# Mutating a minibinder against a CENP-V/GFA domain protein

A tryptophan, flanked by an arginine and a glycine, marked one loop of the binding site on the target, a CENP-V/GFA domain-containing protein from Alphaproteobacteria.

Target sequence: MTVDRHTAEGGCHCGAVRFRVTFDSPPELLDCNCSICSKTGFLHLIAAASDFALLRGSDVLSDYRWGTGTARHLFCALCGIKSFYVPRSHPDGFSVNWRALDGVEAVVPVIREYDGRDWEAARADLG

Starting binder sequence: MTEAEFLEAFYSDYRTYRRTVRRLLRRGPEGDRLIEHHRAQFLANVRNLLAALNGDYTDDEPF

Modelled complex:
Amino acid sequence: MTVDRHTAEGGCHCGAVRFRVTFDSPPELLDCNCSICSKTGFLHLIAAASDFALLRGSDVLSDYRWGTGTARHLFCALCGIKSFYVPRSHPDGFSVNWRALDGVEAVVPVIREYDGRDWEAARADLG
Amino acid sequence: MTEAEFLEAFYSDYRTYRRTVRRLLRRGPEGDRLIEHHRAQFLANVRNLLAALNGDYTDDEPF
């Protein structure tokens, strides 16, 4: 079985934020239990900068920060959806919410649980 | 949070905010509501950074 690259579009609910992402199939996703991830239902597809392109919405992305201020939590200012963000673990890349992708119903991901409430231990596990 | 870490996070946020507002200003009056939104978000972020500097915040961030 050959591992193939898949490209999908995704975005917020109102359409003001749109992007394209490329990933290996089957993708490995991280299910993080931290407070913001729990509240948003975020299922993480980590993408290198070369695999991600923002197509629309740079002006409507609201950059929410707290704590160390390192991660950039990017919400659509119009409809409130966080469809991707810049994680502190991969500051030169992106984390994309799998649930925000279009046309991936036939793709079966491998989901790995991630304890985001113990950053130091969990960060070391990510490599 | 150290003072050096605070300043780095502040400048990172400020650069993003300034760039966004500059683009929105080129749109004329159509951009004004979004400019106000981004200004408010930036100020809220600064308050959050100050809380972290003062030890009033627990690290509960994702990766």
């Amino acid at each position: 079985m050959t591992v193939d690259r898949h490209t999908a579009e995704g975005g917020c609910h109102c359409g003001a934020v749109r992007f394209r992402v490329t990933f290996d199939s089957p993708p490995e996703l991280l299910d993080c239990n931290c407070s913001i991830c729990s509240k948003t239902g975020f299922l993480h597809l980590i993408a290198a900068a070369s695999d991600f392109a923002l197509l629309r919405g740079s002006d409507v992305l609201s950059d929410y920060r707290w704590g160390t201020g390192t991660a950039r939590h990017l919400f659509c200012a119009l409809c409130g959806i966080k469809s991707f963000y810049v994680p502190r673990s991969h500051p030169d890349g992106f984390s994309v919410n799998w649930r925000a992708l279009d046309g991936v119903e036939a793709v079966v991901p491998v989901i790995r649980e991630y304890d985001g409430r113990d950053w130091e231990a969990a960060r070391a596990d990510l490599g | 949070m150290t003072e050096a870490e605070f300043l780095e996070a502040f400048y990172s946020d400020y650069r993003t905010y300034r760039r966004t507002v500059r683009r929105l200003l080129r749109r004329g009056p159509e951009g004004d509501r979004l400019i106000e939104h981004h200004r408010a978000q930036f100020l809220a972020n600064v308050r959050n950074l100050l809380a972290a500097l003062n030890g009033d915040y627990t690290d509960d961030e994702p990766f």

The 63-residue binder laid two helices against the target stretch from Ser58 to Gly69, while its C-terminal tail reached toward the target's Cys32 and Arg88. All structures and outcomes here were computed, and none was confirmed by experiment. Each mutant was built on the current lead, the best design up to that point.

## 1. P62G

Pro62, in the binder's tail, rested against the target's Cys32 and Cys34. With P62G, binding was expected to increase over the starting design, and the mutant became the current lead. The Gly62 backbone took over from Glu61 in hydrogen bonding to target Arg88. Binder Asp60 gained a backbone hydrogen bond to Trp66, and Glu61 met the target's Gly67 and Thr68. Glycine's flexibility probably let the tail settle more favorably.

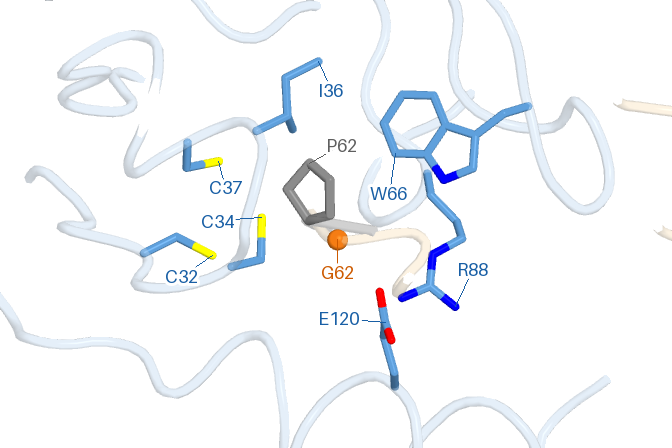
P62G, with the old side chain in gray, the new residue in orange and target residues including Cys32, Cys34 and Arg88 in blue. Dashes in these pictures mark polar contacts in a single prediction; the discussion ignores those that don't recur across predictions.

## 2. N48I

Asn48, on the binder's second helix, hydrogen bonded to the backbone of target Arg65 and touched Trp66. Modelled in the complex, N48I seemed a weaker binder than the current lead. Isoleucine lay against both target residues, but its side chain cannot form hydrogen bonds, and the added nonpolar contact apparently did not repay that loss.

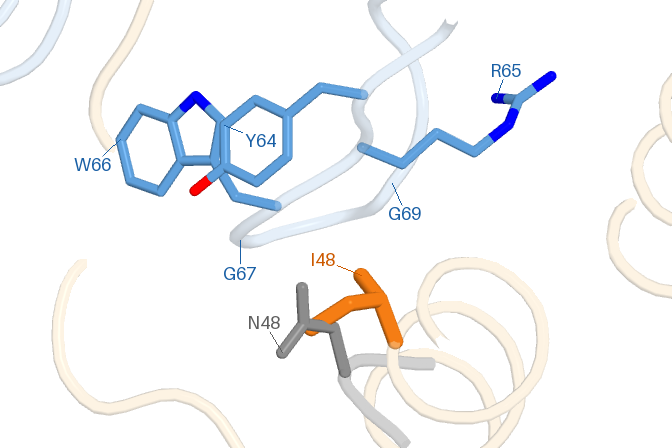
N48I beside the target's Tyr64, Arg65 and Trp66.

## 3. N45L

One turn earlier, binder Asn45 hydrogen bonded to the target backbone at Asp63 and Arg65 and leaned on Tyr64 and Arg65. For N45L, we expected much weaker binding than the current lead's. No reliable bound arrangement emerged. Leucine is close to asparagine in size, which pointed to the missing amide as the cause.

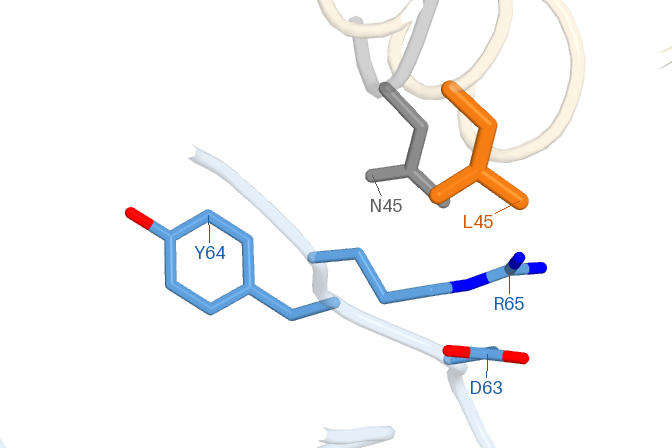
N45L with the target's Asp63, Tyr64 and Arg65.

## 4. T16Q

Thr16, on the binder's first helix, only grazed the target's Asp63, Arg65 and Arg72. T16Q was predicted to leave the binder about as potent as the current lead and was not kept. The longer glutamine reached Arg72 and hydrogen bonded to it, but a neutral hydrogen bond may gain little over those both groups could make with water.

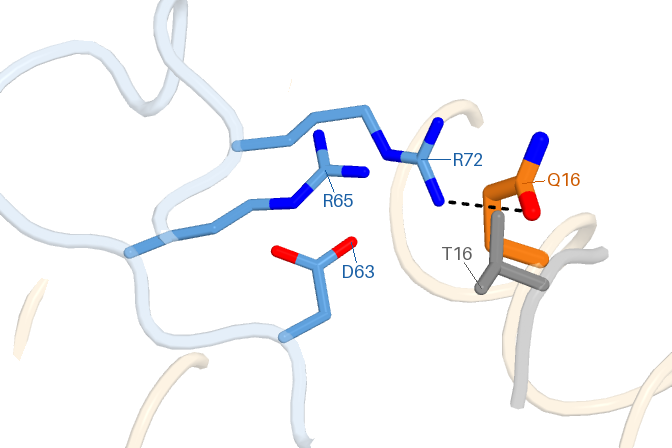
T16Q near the target's Asp63, Arg65 and Arg72.

## 5. R23K

Farther along that helix, Arg23 made only glancing contact with the target's Ser58 and Asp59 in the current lead. The modelled interaction was essentially undisturbed by R23K, so arginine stayed. Lysine hydrogen bonded to Ser58 and preserved the positive charge near Asp59, which may have made the two interchangeable.

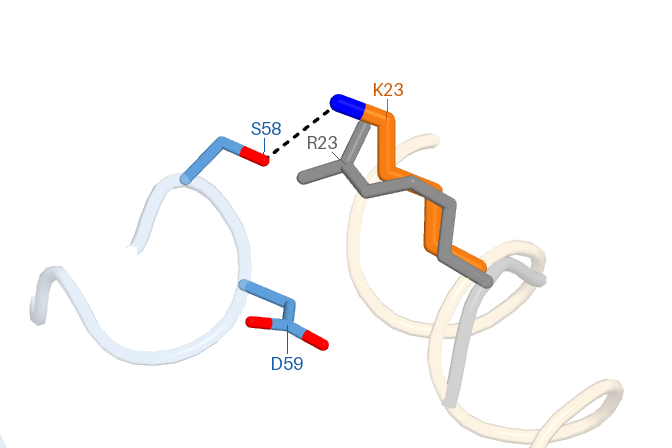
R23K next to the target's Ser58 and Asp59.

## 6. Y57F

Tyr57, in the binder's tail, lay against the target's Trp66 and Gly67 and hydrogen bonded to Trp66. The computed affinity of Y57F seemed about the same as the current lead's, and tyrosine was retained. Phenylalanine lost the hydrogen bond but still touched both residues, suggesting that the hydroxyl contributed little.

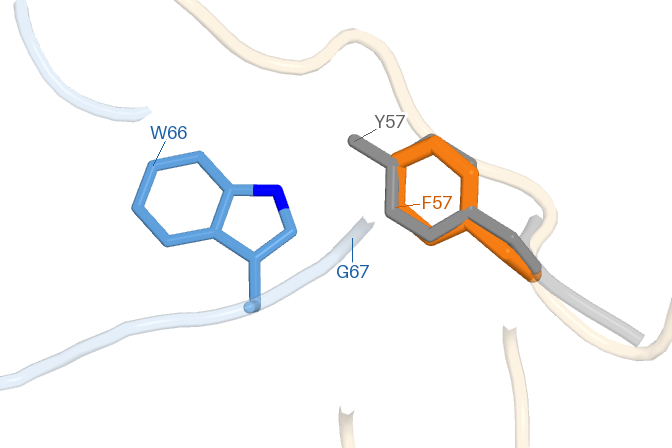
Y57F alongside the target's Trp66 and Gly67.

## 7. T20Y

Thr20, on the binder's first helix, scarcely reached target Asp59. Once T20Y was introduced, binding was expected to fall far below that of the current lead. The mutant could not be placed on the target with confidence, leaving no contacts to interpret. One possibility was that the ring needed more room than the gap between helix and target offered.

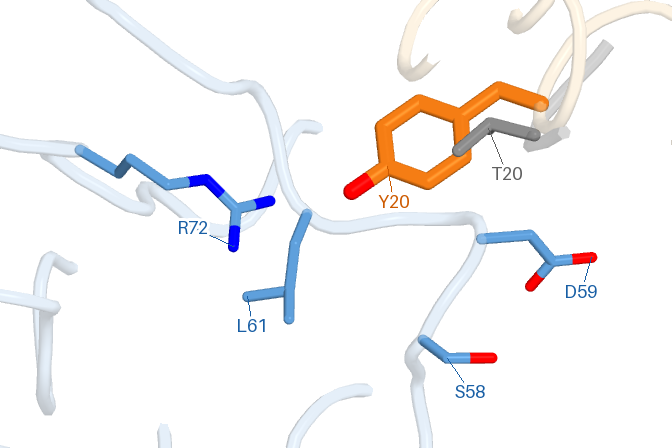
T20Y with the target's Ser58, Asp59, Leu61 and Arg72.

## 8. N45Y

This mutation put an aromatic ring in place of binder Asn45, whose amide bridged the backbone of target Asp63 and Arg65. As modelled, N45Y appeared a far weaker binder than the current lead. It had no dependable docked structure. Tyrosine can hydrogen bond, but its hydroxyl probably sat much too far out to stand in for the compact amide.

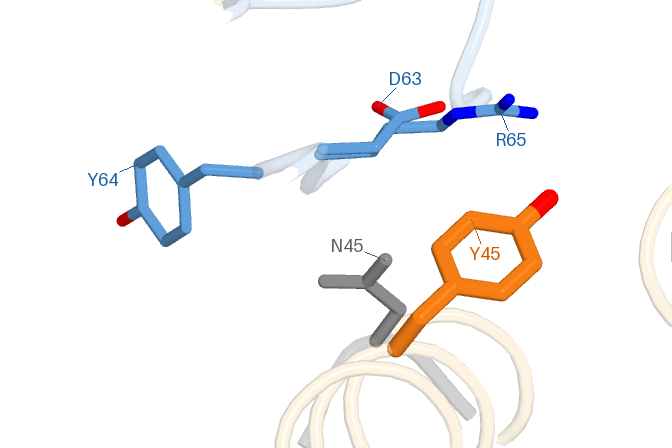
N45Y beside the target's Asp63, Tyr64 and Arg65.

## 9. Q41E

Gln41, on the binder's second helix, hydrogen bonded to target Ser62 and lay along Asp63 and Tyr64. We expected Q41E to bind far more weakly than the current lead. Its position on the target was uncertain. Glutamate keeps glutamine's shape, but it lacks the hydrogen bond donor and would bring negative charge close to Asp63; either could have been responsible.

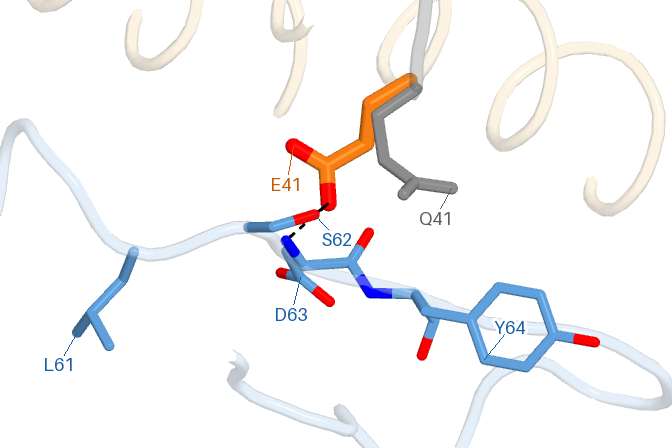
Q41E near the target's Ser62, Asp63 and Tyr64.

## 10. F10Y/T16D

Two residues of the binder's first helix changed together: Phe10, which had no consistent target contact, and Thr16, which brushed the target's Asp63, Arg65 and Arg72. F10Y/T16D was predicted to make the binder more potent, and it became the current lead, carrying P62G along. Asp16 formed salt bridges with both arginines despite lying near the like-charged Asp63, while Tyr10 still made no steady contact. The bridges were a plausible source of the gain, although neither mutation was tried alone.

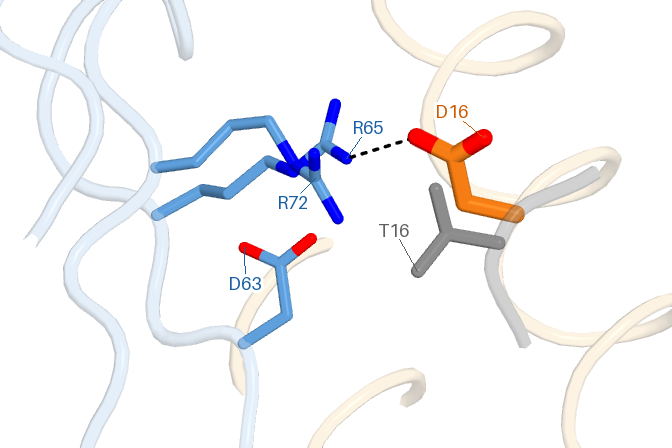
T16D among the target's Asp63, Arg65 and Arg72.

## 11. D16H

Binder Asp16, paired with the target's Arg65 and Arg72, was next changed to histidine. D16H undermined the predicted interaction relative to the current lead. His16 hydrogen bonded to Arg72 and the backbone of target Leu61 and touched Asp63, but both salt bridges were gone, as was the one from binder Arg23 to Asp59. Together with T16Q, this suggested that negative charge served the position better than hydrogen bonding alone.

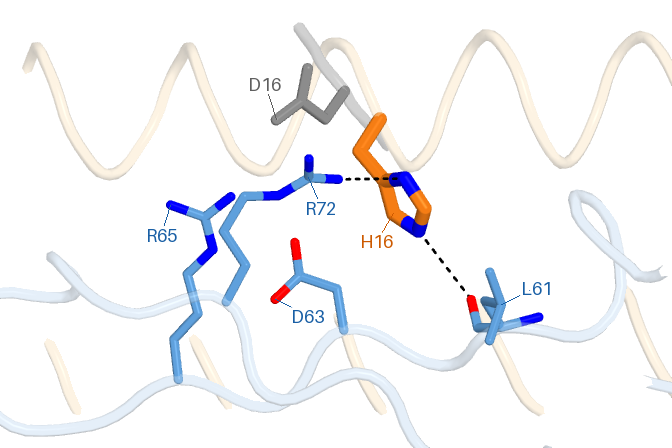
D16H with the target's Leu61, Asp63, Arg65 and Arg72.

## 12. N45K

Lysine replaced binder Asn45, the partner of the target backbone at Asp63 and Arg65. The computed affinity of N45K was far lower than the current lead's. No trustworthy complex was obtained. Repulsion from Arg65 may have contributed, but the simplest reading of leucine, tyrosine and lysine together was that the site called for a short side chain able both to donate and to accept hydrogen bonds.

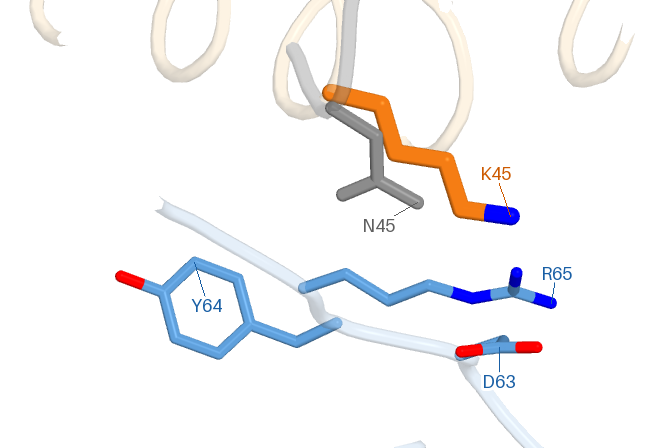
N45K alongside the target's Asp63, Tyr64 and Arg65.

## 13. D60E

In the binder's tail, Asp60 touched target Cys34, hydrogen bonded to the Ser35 backbone and used its own backbone to bond to Trp66. With D60E, binding was expected to decrease relative to the current lead. Glu60 merely skimmed the target's Trp66 and Arg117. Since the charge was unchanged, the extra methylene probably spoiled a close geometric fit.

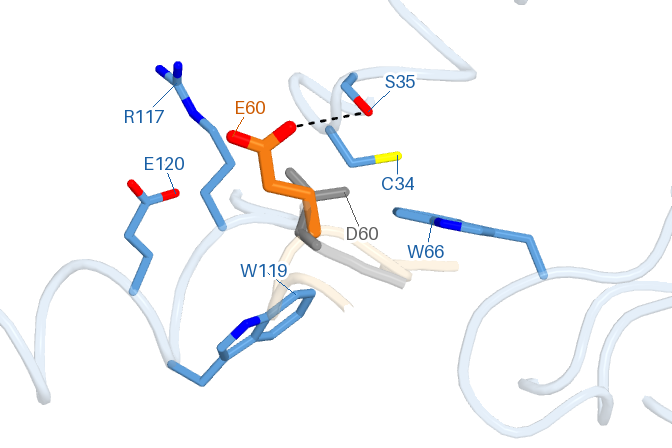
D60E near the target's Cys34, Ser35, Trp66 and Arg117.

## 14. L34Y

Leu34, early in the binder's second helix, made a nonpolar contact with target Val60. In the modelled complex, L34Y looked a much weaker binder than the current lead. Tyr34 still touched Val60, and elsewhere binder Ser12 lost its hydrogen bond to Arg65 while the tail gained others. These contacts did not explain so large a drop.

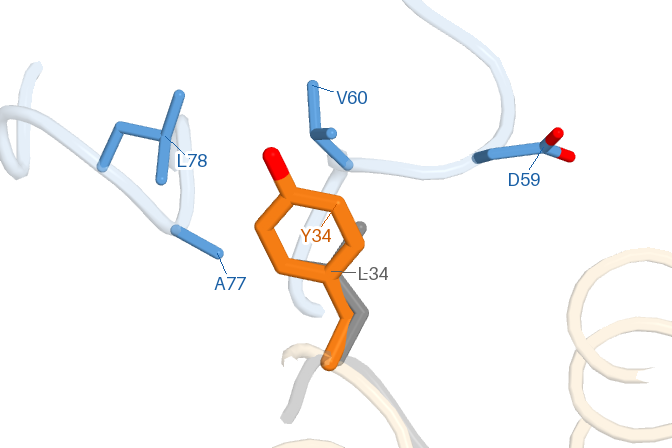
L34Y with the target's Asp59, Val60, Ala77 and Leu78.

## 15. L49F

Toward the other end of that helix, Leu49 touched target Thr68. For L49F, we expected stronger binding than the current lead's, and the mutation was carried forward. Phe49 traded the Thr68 contact for the target's Arg65, Trp66 and Gly69, and binder Asp60 regained a hydrogen bond to Ser35. The broad, flat ring likely covered this loop more fully than leucine had.

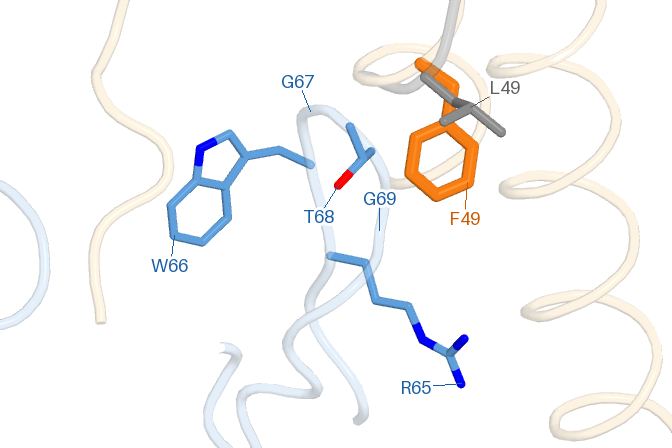
L49F beside the target loop from Arg65 to Gly69.

## 16. A9H

Ala9, on the binder's first helix, sat at the very edge of contact with the target's Thr68 and Gly69. A9H was predicted to render the binder far less potent than the current lead. His9 touched both residues and hydrogen bonded to the Thr68 backbone. However, binder Ser12 lost its bond to Arg65, Asn45 its contact with Tyr64, and Phe49 its contact with Trp66. The larger side chain may have nudged the target loop away from its other partners.

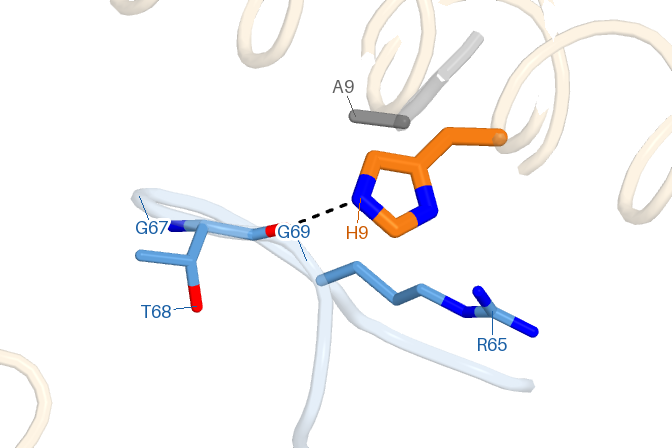
A9H near the target's Arg65, Gly67, Thr68 and Gly69.

## 17. H38K

His38, on the binder's second helix, hydrogen bonded to the backbone of target Asp59. H38K weakened the modelled interaction compared with the current lead, so histidine stayed. Lys38 kept that bond and added one to the backbone of target Leu61, so the contacts alone did not account for the result. Confining a flexible, charged side chain may have cost more than it returned.

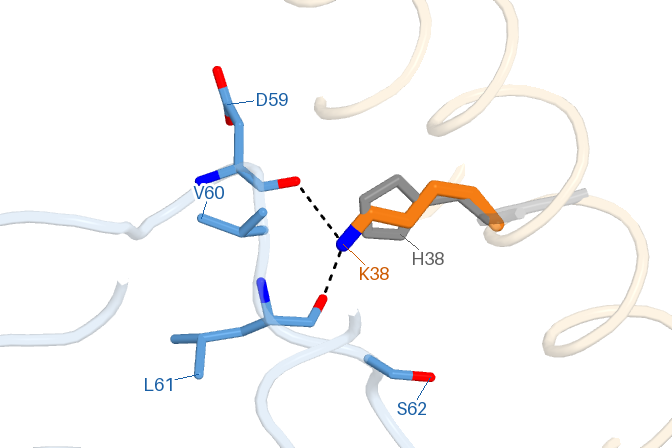
H38K with the target's Asp59, Val60, Leu61 and Ser62.

## The final design and what the target wanted

The best design overall was F10Y/T16D/L49F/P62G, which had a confidently modelled interface and was predicted to bind far better than the start.

Final binder sequence: MTEAEFLEAYYSDYRDYRRTVRRLLRRGPEGDRLIEHHRAQFLANVRNFLAALNGDYTDDEGF

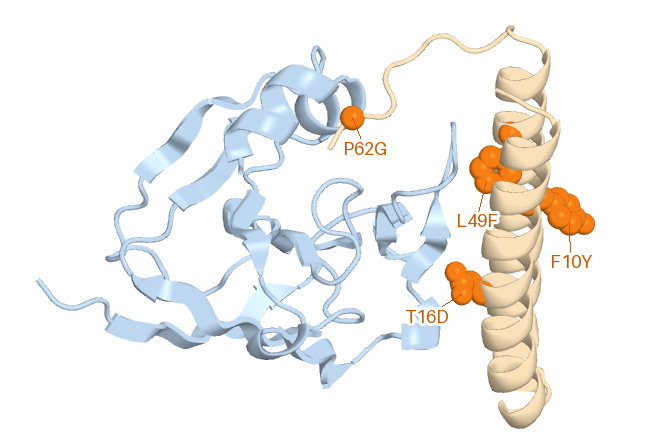
The whole final complex, with the target in pale blue, the binder in pale orange and the side chains changed by F10Y/T16D/L49F/P62G as orange spheres.

The predictions favored a row of neutral amides, binder Gln41, Asn45 and Asn48, hydrogen bonding along the target from Ser62 to Arg65, with the first two especially sensitive to the replacements tried. Around that row, they favored aspartate at binder position 16, between the target's Arg65 and Arg72, and phenylalanine at 49 against the Trp66 loop. In the tail, they preferred a short aspartate at 60 and glycine at 62, next to which the unmutated Phe63 nestled among target residues including Leu30, His44 and Tyr114. Lysine at binder position 23 and phenylalanine at 57 were tolerated.

The predictions argued against replacing the amides, lengthening Asp60, swapping His38 for lysine, or putting bulky rings in place of Ala9, Thr20 or Leu34. A binder position with little target contact did not necessarily have room to spare, and an added hydrogen bond was no guarantee of better predicted binding.